# A minibinder against an SgcJ/EcaC family oxidoreductase

The target was an SgcJ/EcaC family oxidoreductase from Actinomycetota, or possibly one domain of it, and the binder was an 82-residue miniprotein.

Target sequence: MPTFAEPREIVDAFAAALNAKDADAVGEIFSGDAEFVNIAGMRMGGRDAIVAGHAWAFSGPLRGSRVSFDQVDELPVTEDVAVLHGHCLRERLPDAPENTLPPGTSVLVFVARRGSDGWRAVAATNVTEAPLPSS

Starting binder sequence: SEAYLRFVAVFNRQIEATDPDALPKPAARFVADQVEFHFPDRESVRLLTPSTLRNLIEIFKVAGLDDSEKYRELRDVLRELQ

The site on the target comprised a helical stretch (A49, A52, G53, A55, W56, S59), strand residues (N38, M42, R43, M44) and loop residues (A40, G60, P61, R63 and N99 to P102). The binder met it with its first two helices and the loop between them. All structures and binding effects described here were computed, not measured.

Each mutant carried one edit and was compared with the reference, the best design up to that point. The starting binder was the first reference.

## L23Q

When L23Q was put into the binder, predicted affinity fell sharply. In the reference, this loop leucine lay against target W56 and S59, whereas the mutant could not be placed on the target with confidence. A polar amide was probably a poor substitute for hydrocarbon beside the tryptophan ring.

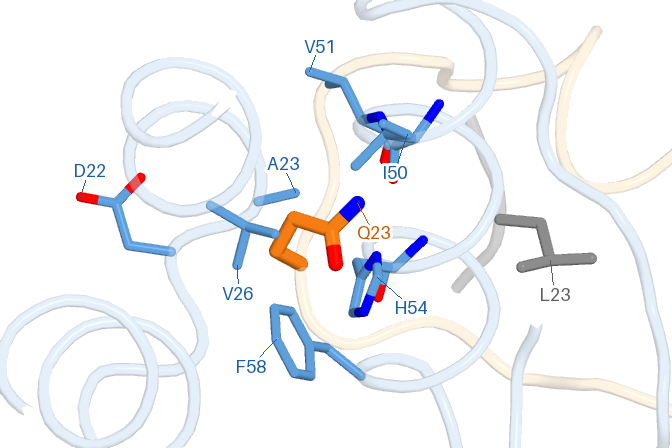
L23Q laid onto the reference pose, with the old side chain gray, the new one orange and target residues, including I50, V51, H54 and F58, blue. Here and below, any dashes link polar atoms that lie close in one sampled model; a bond that most other predictions lack is treated as absent in the text.

## L23F

The computed outcome of L23F was a greatly destabilized complex. No reliable binding mode remained to replace the leucine's packing against target W56 and S59. Phenylalanine is also nonpolar, so its larger, flat ring may have been the difficulty.

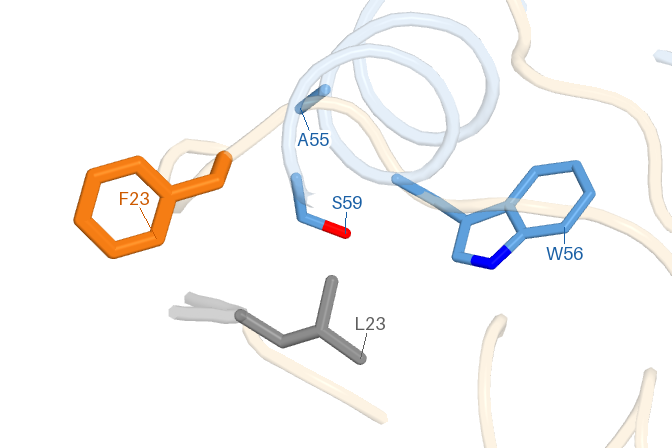
L23F laid onto the reference pose, beside target A55, W56 and S59.

## E2D

E2D was predicted to be affinity-neutral. Neither glutamate nor the shorter aspartate made a lasting target contact from this position at the start of helix 1, and the charge was conserved. The edit was not kept.

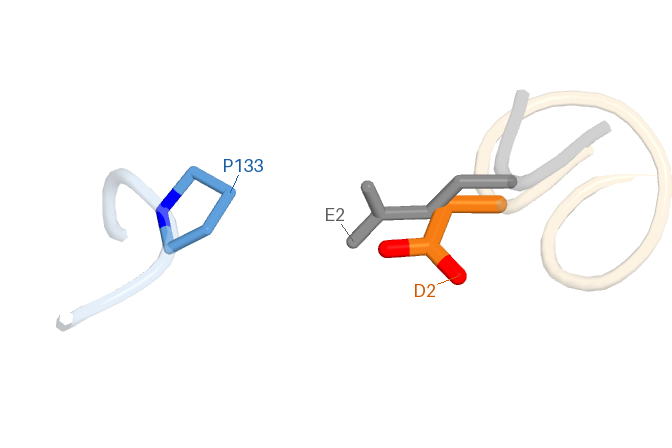
E2D, shown with target P133.

## D19T

With D19T, the modelled association seemed to deteriorate severely. The binder's loop aspartate had formed a salt bridge with target R63, and the mutant's placement was uncertain. Loss of the charge was one possible cause, although a branched threonine might also have disturbed the loop's shape.

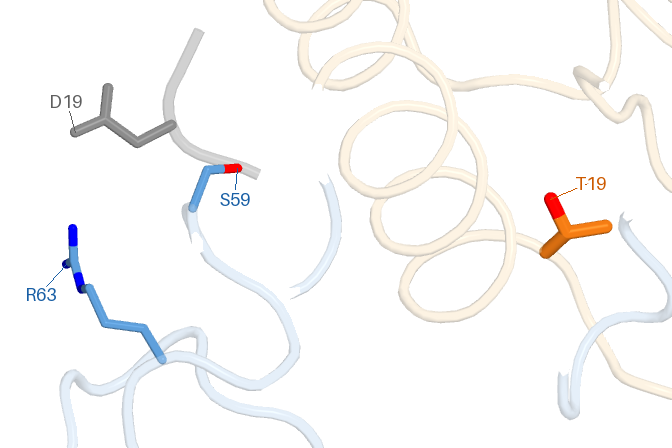
D19T laid onto the reference pose, near target S59 and R63.

## R13F

All told, the R13F mutant was predicted to bind far more strongly. The arginine in binder helix 1 had only grazed target L101 and P102, while phenylalanine settled against N99 and L101 of the same loop. The gain could have come from this packing or from removing a long, charged side chain from beside nonpolar residues. The mutant became the reference.

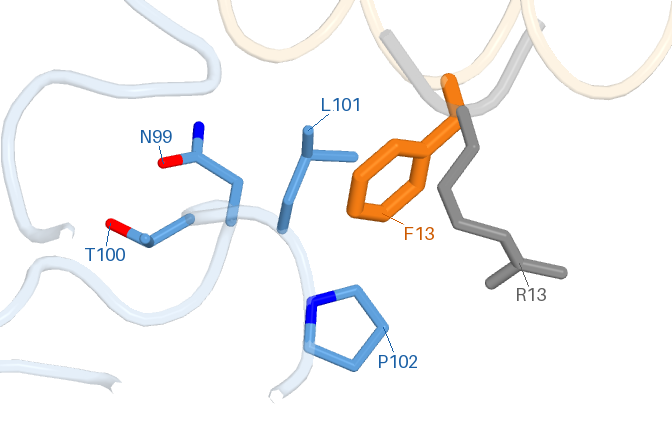
R13F beside target N99, T100, L101 and P102.

## L23E

The computed verdict on L23E was that it strongly destabilized binding. Leucine touched target W56 in the new reference, and with glutamate no convincing complex emerged. A carboxylate is costly to withdraw from water, which probably made it ill suited to this aromatic surface.

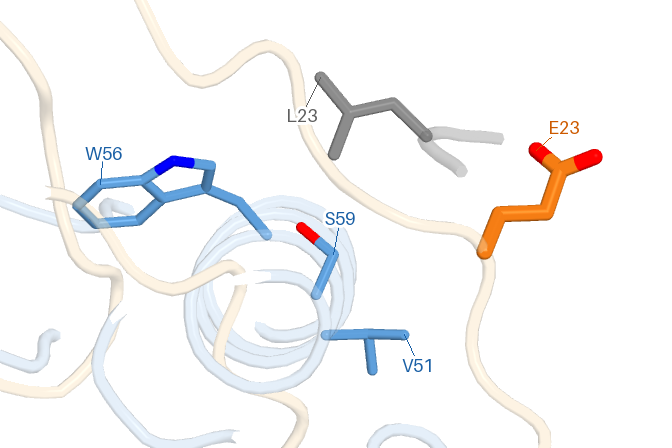
L23E laid onto the reference pose, with target V51, W56 and S59.

## F30S

Putting F30S into the binder lowered predicted affinity drastically. From helix 2, the phenylalanine had spanned target M44 on a strand and A52, G53 and W56 on the helix. Alanine and glycine leave room for a ring to lie close to a helical backbone. The small, polar serine presumably could not cover that patch, and the mutant had no well-defined position on the target.

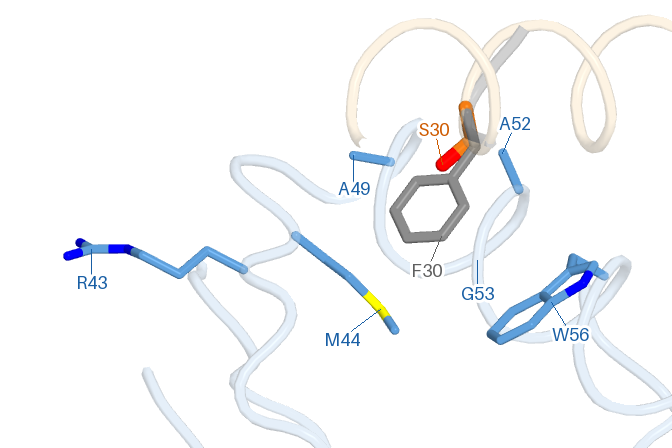
F30S laid onto the reference pose, with target residues including M44, A52, G53 and W56.

## A27I

The outcome of A27I was a much less stable modelled complex. Alanine in binder helix 2 sat against target A55 and W56, and isoleucine kept both contacts while reaching target A52. However, binder T18 and L23 both lost their packing against target W56. The extra bulk seemed to have bought a local contact at the expense of the neighboring loop's fit.

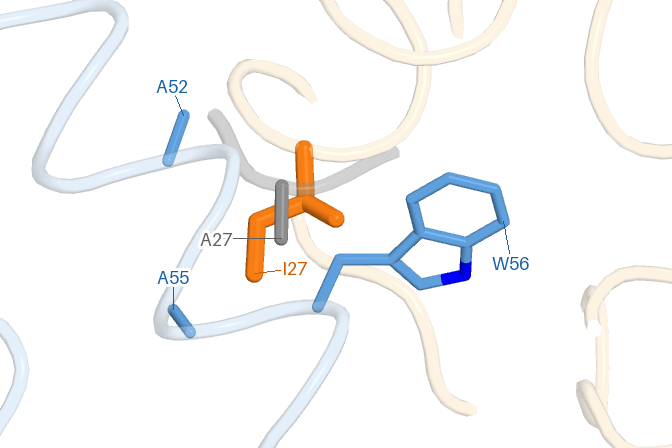
A27I beside target A52, A55 and W56.

## Q14M

Q14M was predicted to be affinity-enhancing. Glutamine and methionine both rested against target W56 and P61 from binder helix 1, so the partners did not change. The likely benefit was a better chemical match, with a flexible, nonpolar thioether replacing an amide against two largely nonpolar rings. This mutant, carrying R13F and Q14M, became the reference.

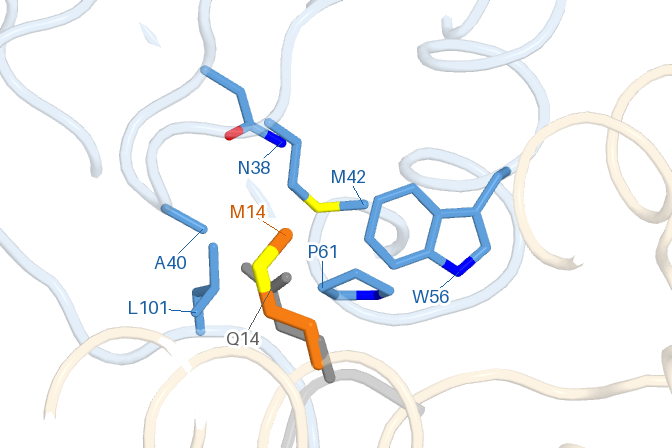
Q14M among target N38, A40, M42, W56, P61 and L101.

## I15Y

With I15Y, the computed association appeared to worsen greatly. The isoleucine in binder helix 1 had been one of several side chains around target W56, and the tyrosine mutant gave no trustworthy arrangement. Its long phenolic ring may have crowded that cluster.

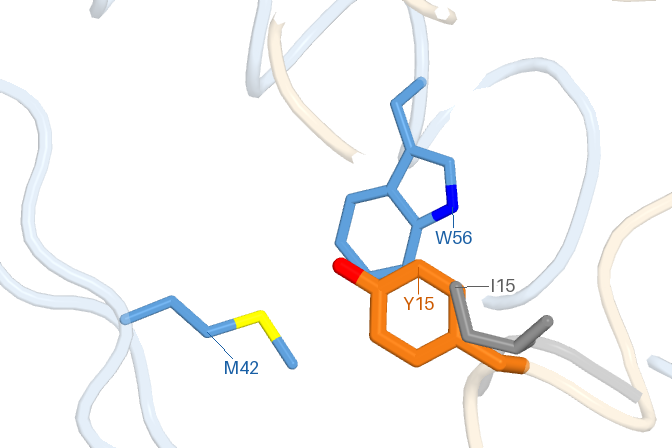
I15Y with target M42 and W56.

## L23W

Overall, the L23W mutant was expected to bind far more weakly. Leucine's contact with target W56 gave way to a complex too uncertain to interpret. Together with L23F, this suggested that the binder's loop could not accommodate an aromatic ring here.

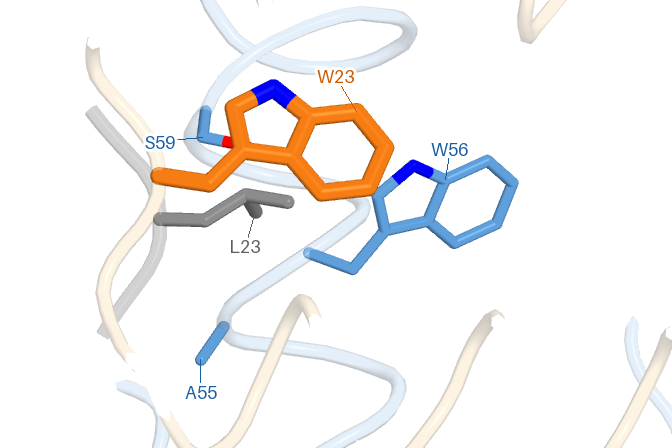
L23W laid onto the reference pose, beside target A55, W56 and S59.

## L23V

For L23V, the predicted verdict was neutral for binding. Valine gave up the contact with target W56 and only brushed target S59, while binder D19 gained a backbone-to-backbone hydrogen bond with that serine. The loop apparently adjusted to a smaller aliphatic residue, so lost tryptophan packing alone was unlikely to explain the earlier results at this position. The reference kept its leucine.

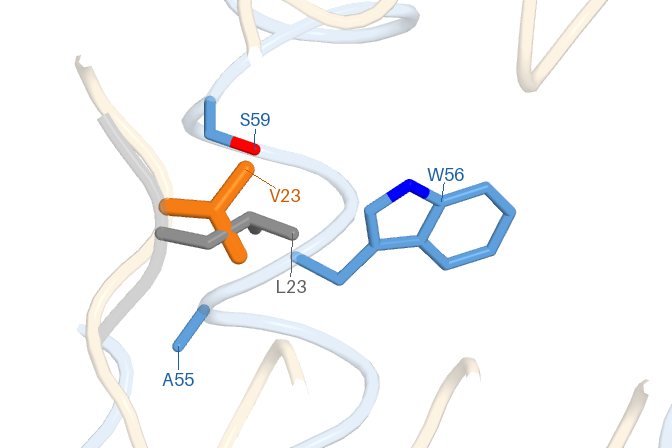
L23V beside target A55, W56 and S59.

## A17S

When A17S was introduced, predicted affinity held. Alanine at the end of binder helix 1 touched target P61 and N99, whereas serine retained only N99. Another small side chain seemed acceptable here even without the proline contact, but the edit was not carried forward.

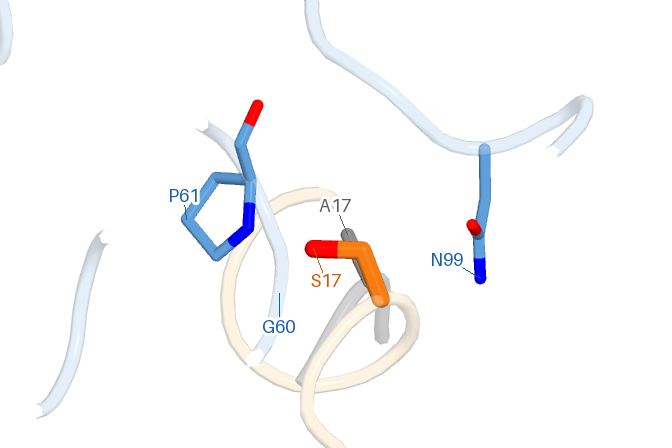
A17S near target G60, P61 and N99.

## F13A

F13A left the computed stability of the complex about the same. In the reference, the binder's ring lay along target T100, L101 and P102, and alanine made no persistent contact. Elsewhere, backbone hydrogen bonds appeared between binder E16 and target N99 and between binder D19 and target S59, while binder Q34 lost its bond to target R43.

The earlier gain from R13F may therefore have owed more to removing arginine than to adding a ring. Alternatively, the new hydrogen bonds may have compensated for the lost packing, and the presence of Q14M also complicated the comparison. The reference retained F13.

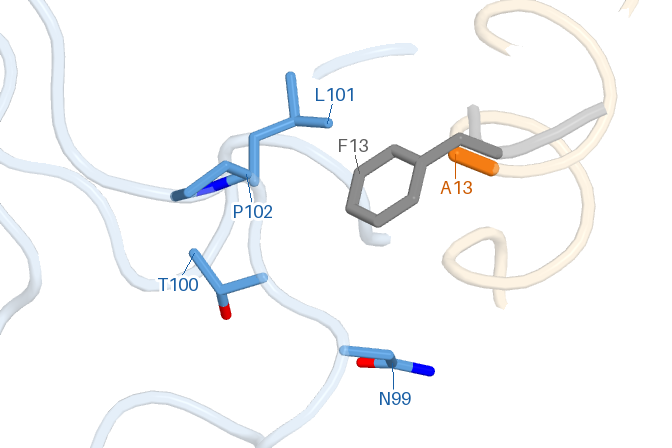
F13A beside target N99, T100, L101 and P102.

## Q34E

Q34E was affinity-neutral in the prediction. Glutamate in binder helix 2 still leaned on target M42 but, lacking an amide donor, lost the hydrogen bond to the backbone of target R43. Binder F7 also lost contact with target M42, while binder D19 gained the backbone bond to target S59. These changes were apparently minor or offsetting, and the edit was not adopted.

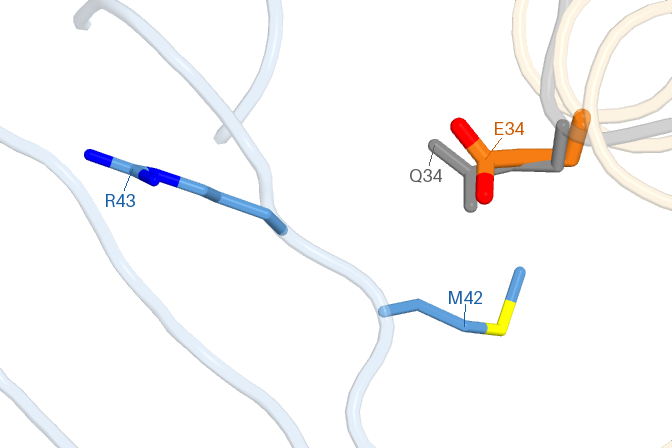
Q34E with target M42 and R43.

## D33R

With D33R, the modelled association seemed to hold. Neither side chain engaged the target steadily from this helix 2 position, which probably explained why a charge reversal was tolerated. The bond from binder Q34 to the backbone of target R43 again disappeared without evident cost. The reference was unchanged.

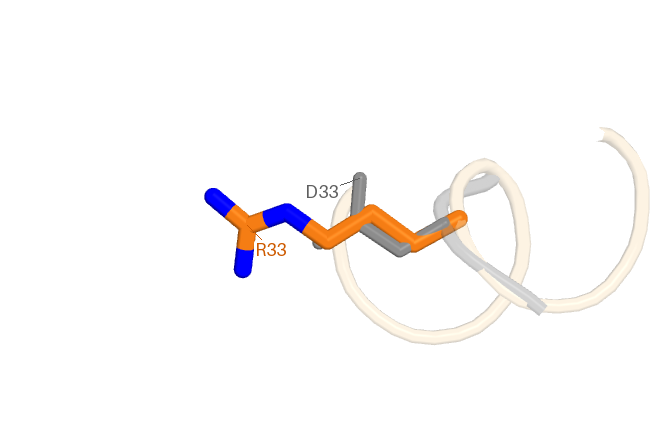
D33R, with no target residue close enough to be drawn.

## L23I

On balance, the L23I mutant was predicted to bind about as well as the reference. Isoleucine packed against target S59 in place of W56. Binder E16 gained a backbone hydrogen bond to target N99, and binder D19 gained both a backbone bond to target S59 and a salt bridge with target R63. The loop again seemed to accept an aliphatic substitute, but the added polar contacts brought no net advantage, and the edit was not kept.

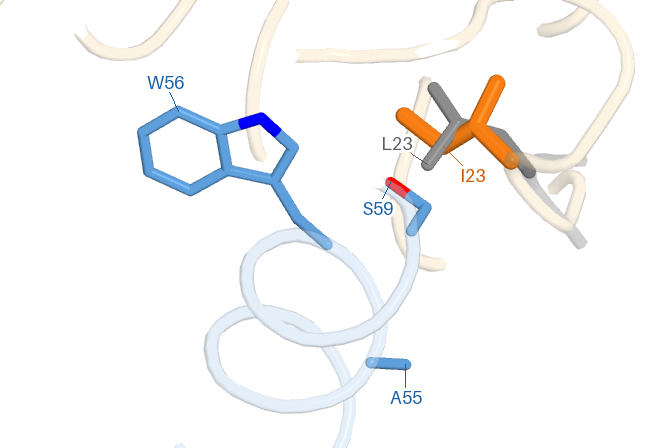
L23I beside target A55, W56 and S59.

## The final design: R13F and Q14M

The best design carried R13F and Q14M. It was predicted to bind far better than the starting binder, and its interface was modelled with confidence.

Final binder sequence: SEAYLRFVAVFNFMIEATDPDALPKPAARFVADQVEFHFPDRESVRLLTPSTLRNLIEIFKVAGLDDSEKYRELRDVLRELQ

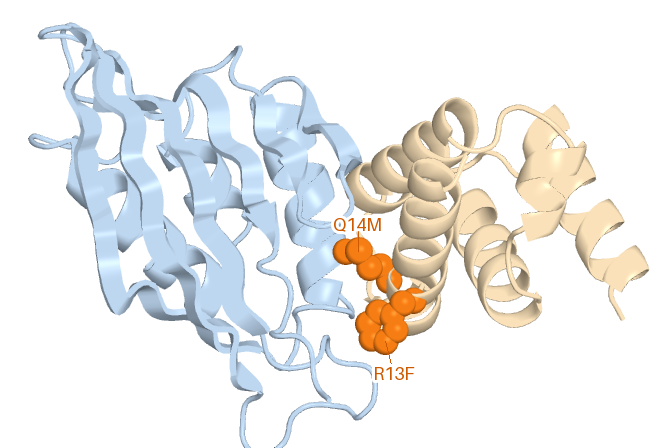
The whole final complex, with the target pale blue, the binder pale orange and the side chains changed by R13F and Q14M as orange spheres.

## What the target wanted from a binder

The predictions favored a close-fitting, mostly nonpolar collar around target W56, formed by binder M14, I15, T18, L23, A27, F30 and V31, with T18 adding a hydrogen bond. Binder F7, F11 and Q34 covered target M42, while binder F13 and A17 reached the target loop from N99 to P102. Binder positions 7, 11, 18 and 31 were never varied, so their preferences remained unknown.

Within the collar, the predictions favored methionine over glutamine at 14, isoleucine over tyrosine at 15, a small alanine at 27 and a broad phenylalanine at 30. Binder position 23 accepted leucine, valine or isoleucine. Outside the collar, phenylalanine was much preferred to arginine at 13, although alanine served about as well as the ring. Aspartate was preferred to threonine at 19, even though its salt bridge was absent from the final model. Positions 2, 17, 33 and 34 tolerated the one edit tried at each.

The changes to avoid, on these predictions, were polar side chains at binder positions 23 and 30, aromatic rings at 15 and 23, and added bulk at 27. Around the target's tryptophan, nonpolar side chains seemed to be favored only when their size and shape also fitted.